Substitutions in a nanobody against an Actinomycetota transcriptional repressor

The target, a transcriptional repressor from Actinomycetota: MTTGSRGPEKRRNSSRRNLILEHLQGVDRFLSSQEIHKQMKSRGESLGLATVYRQLEILVDEGHLDSIVSPQGEKLFRHCGVDESHHHHIICRKCGMTRQIEISEVEEMAELAAKRYKFTEVTHNLEIFGLCEKCS

The starting binder, a nanobody: QVQLQESGGGLVQAGGSLRLSCAASGSIDNILLLGWYRQAPGKLRELVAAIIGGGVIDYADSVKGRFTISRDNAKNTVYLQMNSLKAEDTAVYYCNAFIQRGGRSSDYWGQGTQVTVSS

Structure prediction before any mutation:
Amino acid sequence: MTTGSRGPEKRRNSSRRNLILEHLQGVDRFLSSQEIHKQMKSRGESLGLATVYRQLEILVDEGHLDSIVSPQGEKLFRHCGVDESHHHHIICRKCGMTRQIEISEVEEMAELAAKRYKFTEVTHNLEIFGLCEKCS
Amino acid sequence: QVQLQESGGGLVQAGGSLRLSCAASGSIDNILLLGWYRQAPGKLRELVAAIIGGGVIDYADSVKGRFTISRDNAKNTVYLQMNSLKAEDTAVYYCNAFIQRGGRSSDYWGQGTQVTVSS
Repeated sequence: MTTGSRGPEKRRNSSRRNLILEHLQGVDRFLSSQEIHKQMKSRGESLGLATVYRQLEILVDEGHLDSIVSPQGEKLFRHCGVDESHHHHIICRKCGMTRQIEISEVEEMAELAAKRYKFTEVTHNLEIFGLCEKCS
Repeated sequence: QVQLQESGGGLVQAGGSLRLSCAASGSIDNILLLGWYRQAPGKLRELVAAIIGGGVIDYADSVKGRFTISRDNAKNTVYLQMNSLKAEDTAVYYCNAFIQRGGRSSDYWGQGTQVTVSS
């Protein structure tokens, strides 16, 4: 049974959610919750890490953020652009610089594999990690 | 369903200690965050301490150095050791779990346990 937390706490969380979303809309990188928290704190925001983390997960649930797991197992978050239709990224593992990549062959391969092996509702993940030009 | 049960609250003199426990039970797939919040009369519920994902701990500034959060993963239990208690620590303390189930993340809350610090 959930305790009633509508009213002030609910509005406060909604405002915090929007602050985090607006911060990430200005960032072209996959970042950890700790990195996002640090960036927001350096800009004068007083949000705690637990608050930032909770709101990031909610924003992912709502489709406003992408999340991925780095090779080290850390969860990273990035804003979804309004015109982005792609699910794949190439990511600098040092600075988090991210570019969207179009790999239509991967999508076609997934569809062909589904047909060949008679699977439905298939999904796939592809993220490429490396070092960007600045971090090479 | 997920149920959270707190224990360990009570009346204590200023400067004293209490240990709160919260046991989580039910259908629990992934616990993203376990923590403690508190609410004093007339105030908003505020974070006290939380353990996030891989073990990162977030404390409210007002309790740093006095409170220690820990968890026992085998028992699905989170603890809050509260030392050097002050009158301003008086509040209802709520266990909180932020849990991912079926691709959705939701908060679950205990019923609360009263901590009263007398001067």

The site is mostly helical. Target Leu49, Ala50 and Tyr53 offer a largely nonpolar surface to the binder's CDR1 and CDR2 loops, while the acidic target residues Glu57 and Asp61 face CDR3. Positively charged target Arg54 meets binder Tyr37, Asn96, Phe98 and Asp107, and the binder's framework reaches target Pro8, Glu9 and Arg12.

Residues are numbered sequentially along each chain, without an antibody numbering scheme. All structures here are models, and every effect on binding is a computed estimate that no experiment has checked.

1. Problem: Binder Leu32, in CDR1, rests against target Tyr53 and Glu57. What does Leu32 to Phe do? Solution: The mutant comes out far behind the starting design in the prediction. It cannot be placed reliably on the target, so its contacts are unknown. A rigid aromatic ring may not fit where leucine does.

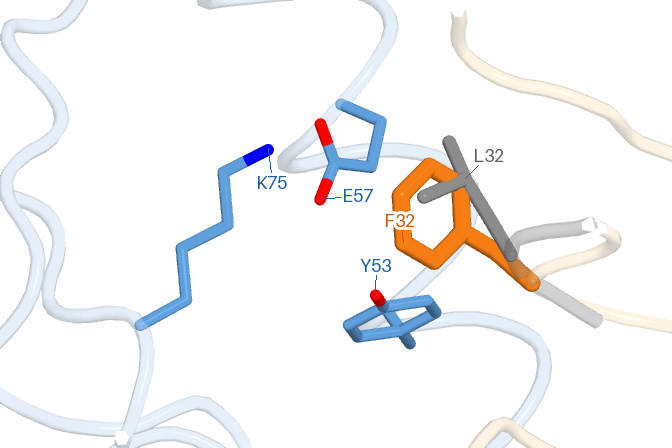
Binder Leu32 to Phe, with the old side chain gray, the new one orange, and target Tyr53, Glu57 and Lys75 blue. Throughout, dashed lines are the polar contacts of just the one model drawn; only those that persist from model to model count as bonds in the text.

2. Problem: Binder Phe98, in CDR3, lies against target Arg54, Glu57 and Ile58. How does Phe98 to Tyr, which adds a hydroxyl, fare? Solution: It is expected to reduce affinity greatly, and no dependable bound arrangement emerges. One possibility is that the hydroxyl crowds its neighbors or sheds water without finding a partner.

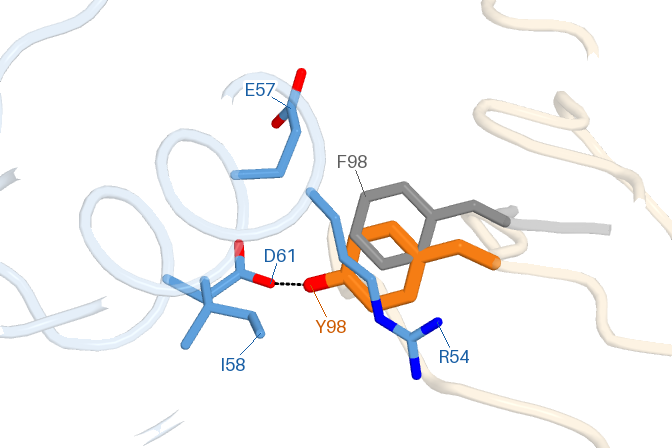
Binder Phe98 to Tyr, with target Arg54, Glu57, Ile58 and Asp61.

3. Problem: Binder Leu32 and Phe98 both touch target Glu57, among other residues, and binder Ser105 in CDR3 hydrogen-bonds to target Asp61. What follows from combining Leu32 to Asp, Phe98 to Asp and Ser105 to His? Solution: The prediction puts this mutant far behind, with no trustworthy placement. Replacing hydrophobic side chains with carboxylates beside a glutamate plausibly removes packing and adds repulsion, though no substitution can be blamed individually.

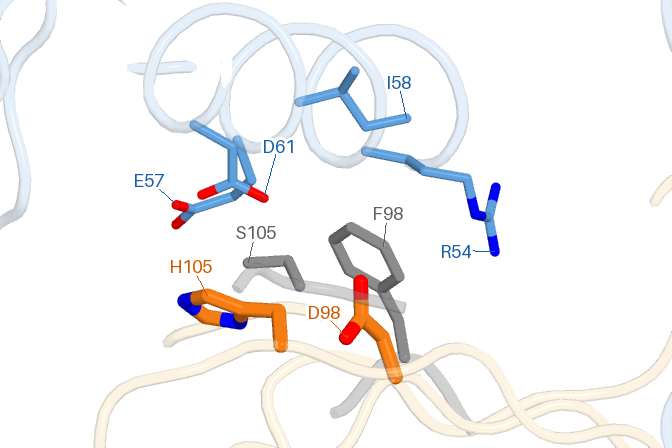
Binder Phe98 to Asp and Ser105 to His, superimposed on the earlier design's pose, with target Arg54, Glu57, Ile58 and Asp61.

4. Problem: Binder Asn96, in CDR3, hydrogen-bonds to target Arg54. What happens with Asn96 to Gly? Solution: A large reduction in affinity is expected, so the starting design remains the running best. The modeled complex is too uncertain to read, but glycine has no amide side chain to offer the arginine and may also loosen the base of the loop.

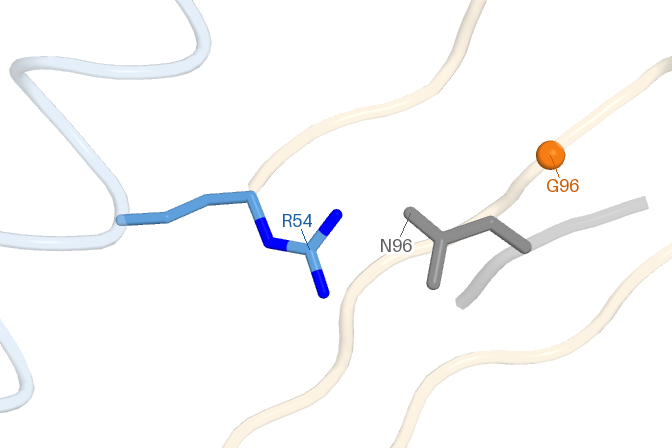
Binder Asn96 to Gly, with target Arg54.

5. Problem: Binder Gln100, in CDR3, only grazes target Lys75. How does Gln100 to Arg compare? Solution: It comes out ahead in the prediction and becomes the running best. The arginine forms salt bridges with target Glu57 and Asp61 and hydrogen-bonds to the Glu57 backbone. These attractions apparently outweigh the like charge of nearby target Lys75 and the loss of the salt bridge between binder Arg45 and target Glu9.

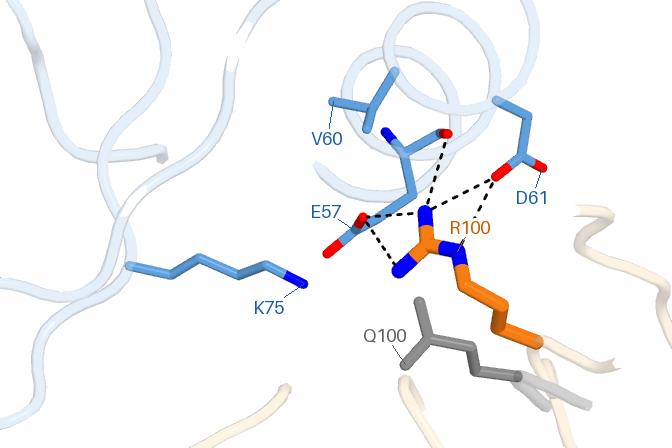
Binder Gln100 to Arg, with target Glu57, Val60, Asp61 and Lys75.

6. Problem: Binder Gly53, in CDR2, makes faint contact with target Tyr53. What does Gly53 to Asp bring? Solution: Predicted affinity is about the same, and the substitution is set aside. The aspartate forms a salt bridge with target Lys75, but the cost of drawing charged groups out of water may cancel the attraction.

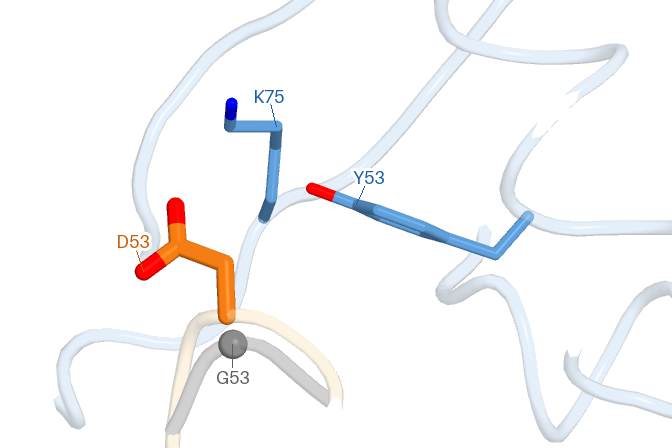
Binder Gly53 to Asp, with target Tyr53 and Lys75.

7. Problem: Binder Arg100 pairs with target Glu57 and Asp61. What is the effect of Arg100 to Lys? Solution: The mutant comes out roughly level in the prediction, and arginine stays. Lysine keeps the salt bridge to target Asp61, while losing both the bonds to Glu57 and the close approach to Lys75. This suggests that a positive charge reaching the acidic patch matters more than the exact bonding pattern.

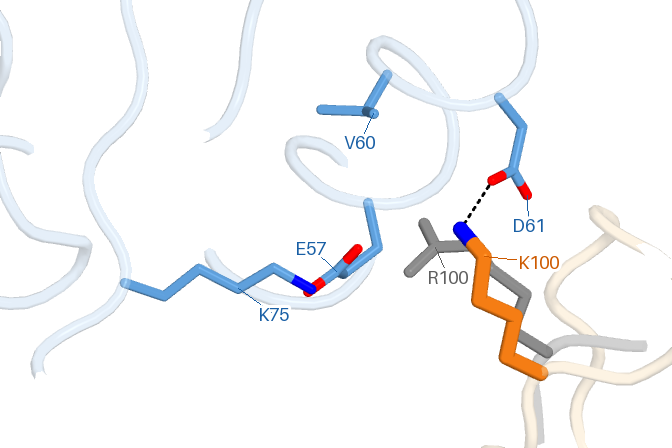
Binder Arg100 to Lys, with target Glu57, Val60, Asp61 and Lys75.

8. Problem: Binder Ser105 hydrogen-bonds to target Asp61 through its backbone and side chain. Where does Ser105 to Thr leave the design? Solution: It is expected to enhance affinity and is carried forward. Threonine keeps the side-chain bond, though not the backbone one, and settles against target Glu57. Elsewhere, binder Leu44 gains packing with target Pro8, Glu9 and Arg12. Binder Leu33 and Val56 ease away from target Ala50 and Gln34, respectively, and binder Arg100 loses its bridge to target Asp61. The added methyl group may improve the fit locally or by shifting the whole binder.

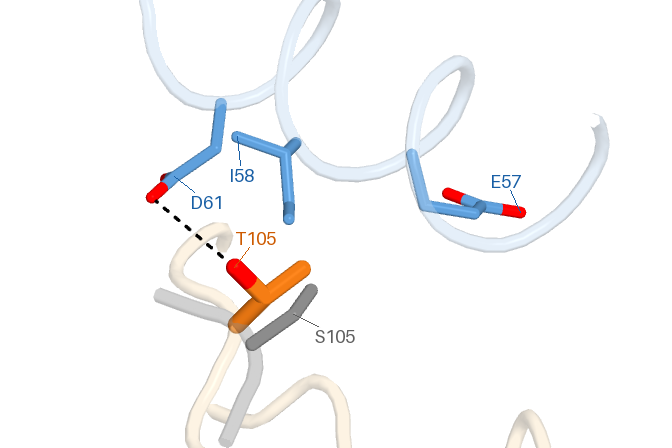
Binder Ser105 to Thr, with target Glu57, Ile58 and Asp61.

9. Problem: Binder Ala50, in CDR2, brushes the target's own Ala50. In CDR3, binder Arg104 skims target Asp61, and binder Thr105 contacts target Glu57 and Asp61. What comes of Ala50 to Asp, Arg104 to Lys and Thr105 to His together? Solution: The mutant falls far behind the running best in the prediction, and its position on the target is unresolved. A charge near nonpolar surface or a bulky ring replacing threonine could be responsible, but the effects cannot be separated.

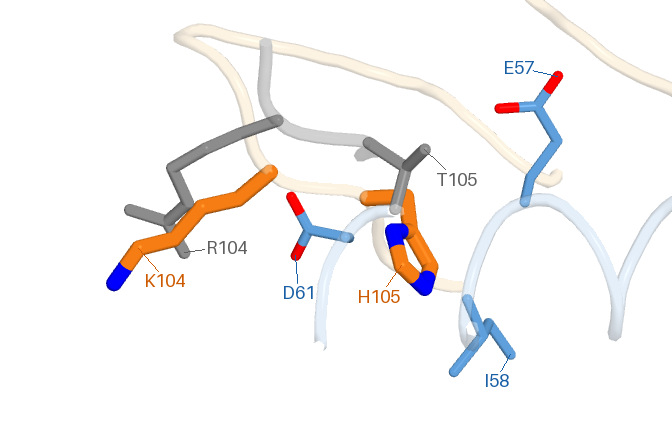
Binder Thr105 to His and Arg104 to Lys, with target Glu57, Ile58 and Asp61.

10. Problem: Binder Val56, in CDR2, lightly touches target Gln34 and Leu49. What does Val56 to Ile do? Solution: Expected affinity hardly moves, and valine stays. The longer side chain packs against target Gln34, but a little more hydrocarbon beside a polar residue probably offers little reward.

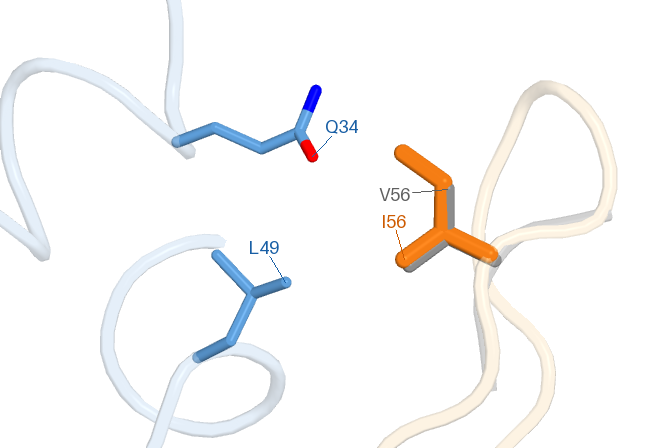
Binder Val56 to Ile, with target Gln34 and Leu49.

11. Problem: Binder Leu32 still sits against target Tyr53 and the acidic Glu57. How does Leu32 to Arg fare? Solution: It is expected to reduce affinity sharply, and the model settles on no convincing complex. Since phenylalanine also falls far behind here, the position seems to need leucine's compact nonpolar shape, even with an opposite charge nearby for arginine.

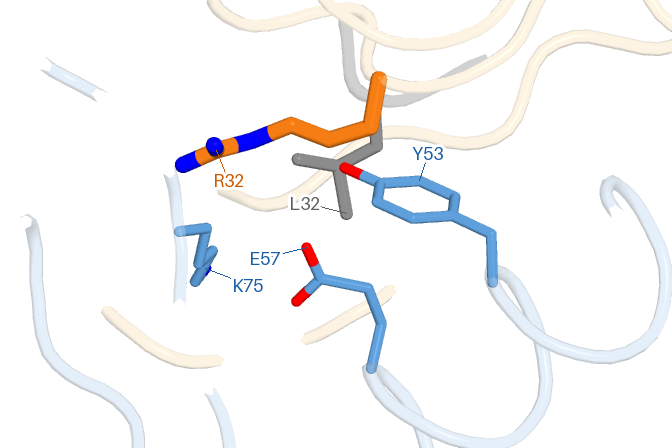
Binder Leu32 to Arg, with target Tyr53, Glu57 and Lys75.

12. Problem: Binder Gly103, in CDR3, just reaches target Asp61. What follows from Gly103 to Phe? Solution: The prediction is essentially unchanged, and glycine is retained. Phenylalanine makes the same marginal contact, so its ring probably points toward solvent.

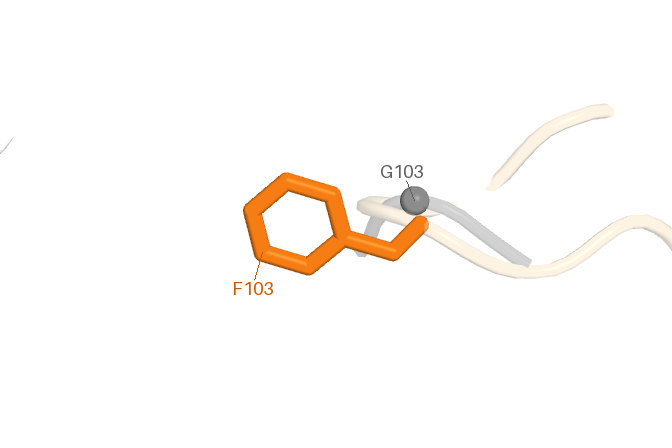
Binder Gly103 to Phe, with no target residue near enough to draw.

13. Problem: Binder Leu33, in CDR1, grazes target Ala50 and Arg54, while binder Gly53 and Arg104 graze target Tyr53 and Asp61, respectively. What happens with Leu33 to Ile, Gly53 to Asp and Arg104 to Lys together? Solution: The mutant comes out ahead in the prediction, and all three substitutions enter the running best. Binder Ile33 packs against target Tyr53 and Arg54. Binder Asp53 lies against target Tyr53, hydrogen-bonds to it and forms a salt bridge with target Lys75, while binder Lys104 stays peripheral. Binder Arg100 regains its bridge to target Asp61 and is no longer close to Lys75, and binder Thr105 adds packing against Asp61. Gly53 to Asp alone is neutral in mutant 6, so the gain may involve isoleucine or the combination, but no single substitution can take the credit.

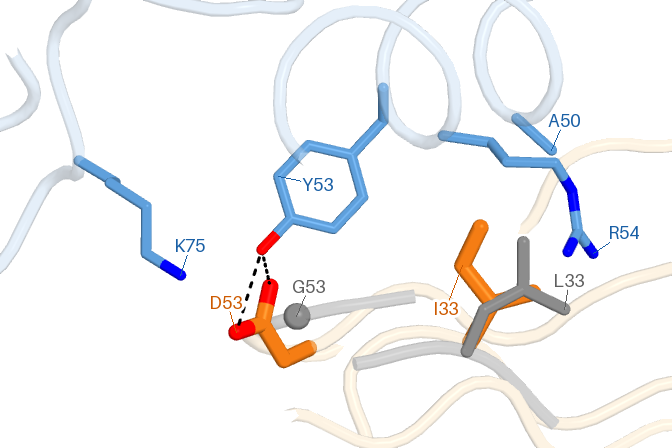
Binder Leu33 to Ile and Gly53 to Asp, with target Ala50, Tyr53, Arg54 and Lys75.

14. Problem: Binder Val56 skims target Gln34 and Leu49, binder Phe98 covers target Arg54, Glu57 and Ile58, and binder Thr105 hydrogen-bonds to target Asp61. What do Val56 to Glu, Phe98 to Tyr and Thr105 to Pro do together? Solution: They are expected to reduce affinity greatly. The glutamate packs against target Gln34 and Leu49, but the tyrosine keeps only Arg54. Proline touches target Glu57 and Asp61, yet has neither a hydroxyl nor a backbone NH to donate a hydrogen bond. Framework contacts with target Pro8 and Arg12 also disappear. Given mutant 2, tyrosine alone might explain the drop, with proline possibly adding to it.

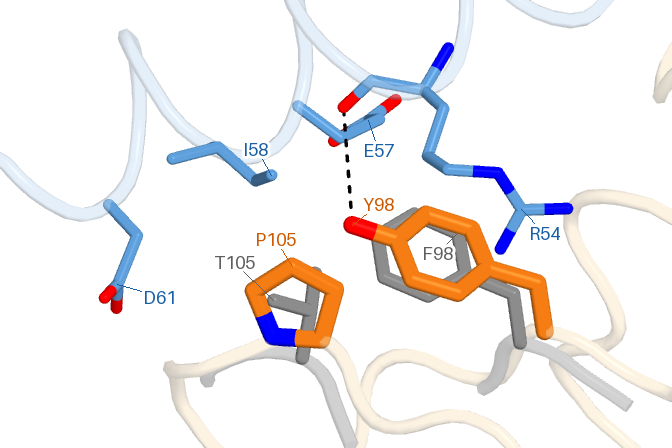
Binder Thr105 to Pro and Phe98 to Tyr, with target Arg54, Glu57, Ile58 and Asp61.

15. Problem: Binder Ile31, in CDR1, has no persistent contact with the target. How does Ile31 to Ala compare? Solution: The two designs come out about even in the prediction, so isoleucine stays. Alanine makes no lasting contact either, suggesting that this side chain contributes little to the interface.

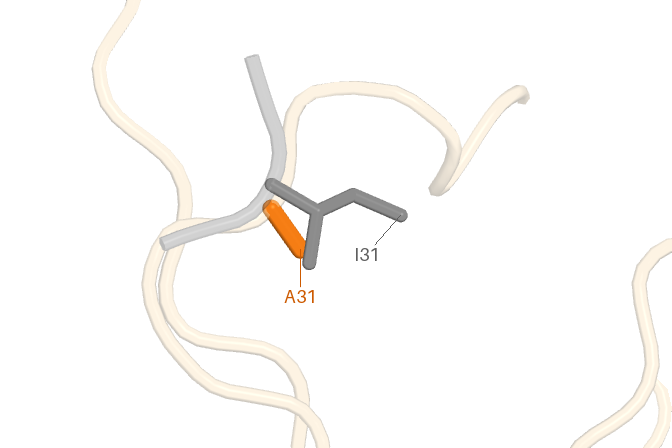
Binder Ile31 to Ala, with no target residue close enough to show.

16. Problem: Binder Arg100 forms salt bridges with target Glu57 and Asp61 and bonds to the Glu57 backbone. What does Arg100 to Tyr do? Solution: The mutant comes out behind in the prediction and is not kept. Tyrosine finds no stable partner, and binder Asp53 loses its bridge to target Lys75. With lysine matching arginine and glutamine trailing it, the missing positive charge is the likely cause.

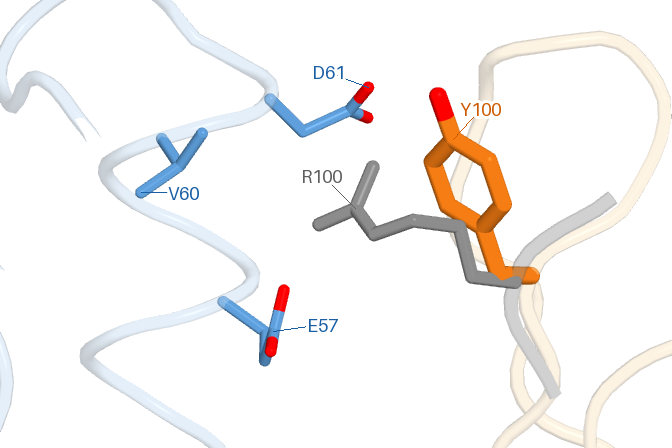
Binder Arg100 to Tyr, with target Glu57, Val60 and Asp61.

17. Problem: Binder Asp58, in CDR2, nestles against target Leu49 and Ala50 and hydrogen-bonds to their backbone. What is the effect of Asp58 to Phe? Solution: It lands far behind the running best in the prediction. The ring lies against target Gly48 instead, and the hydrogen bonds are gone. A carboxylate suits the free backbone NH groups at the start of a helix, and phenylalanine probably forfeits such a cap.

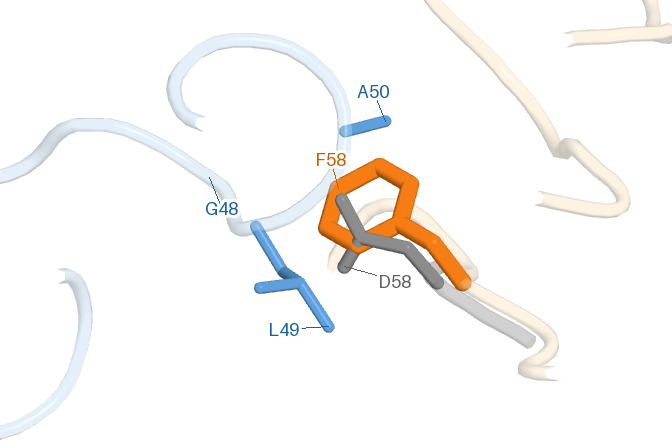
Binder Asp58 to Phe, with target Gly48, Leu49 and Ala50.

The overall best is mutant 13, carrying Leu33 to Ile, Gly53 to Asp, Gln100 to Arg, Arg104 to Lys and Ser105 to Thr. It comes out far ahead of the starting design in the prediction, with moderate confidence in its modeled interface.

Its sequence: QVQLQESGGGLVQAGGSLRLSCAASGSIDNILILGWYRQAPGKLRELVAAIIDGGVIDYADSVKGRFTISRDNAKNTVYLQMNSLKAEDTAVYYCNAFIRRGGKTSDYWGQGTQVTVSS

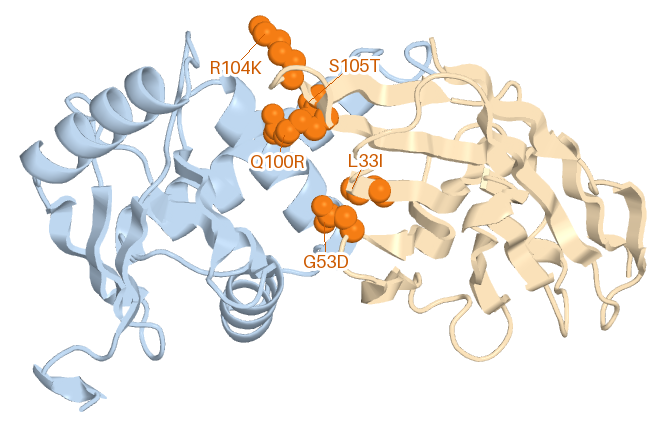
The whole final complex, with the target pale blue, the binder pale orange, and side chains that differ from the start as orange spheres.

What, then, does this target want from a binder? The predictions favor closely fitted hydrophobic side chains along the target helix from Tyr53 to Ile58: binder Leu32 and Phe98, joined by Ile33. They also favor specific polar partners, with binder Asp58 at the backbone of target Leu49 and Ala50, and binder Asn96 at target Arg54, alongside the untested binder residues Tyr37 and Asp107. Facing target Glu57 and Asp61, they favor a positive charge at binder position 100 and threonine at 105. Binder Asp53 complements target Tyr53 and Lys75, although it and Ile33 show a gain only within a combination.

The substitutions tried singly at binder positions 31, 56 and 103 make little predicted difference. The ones to avoid are a ring or a charge at 32, tyrosine at 98, a neutral residue at 100, and those that strip the hydrogen-bonding groups from 58 or 96.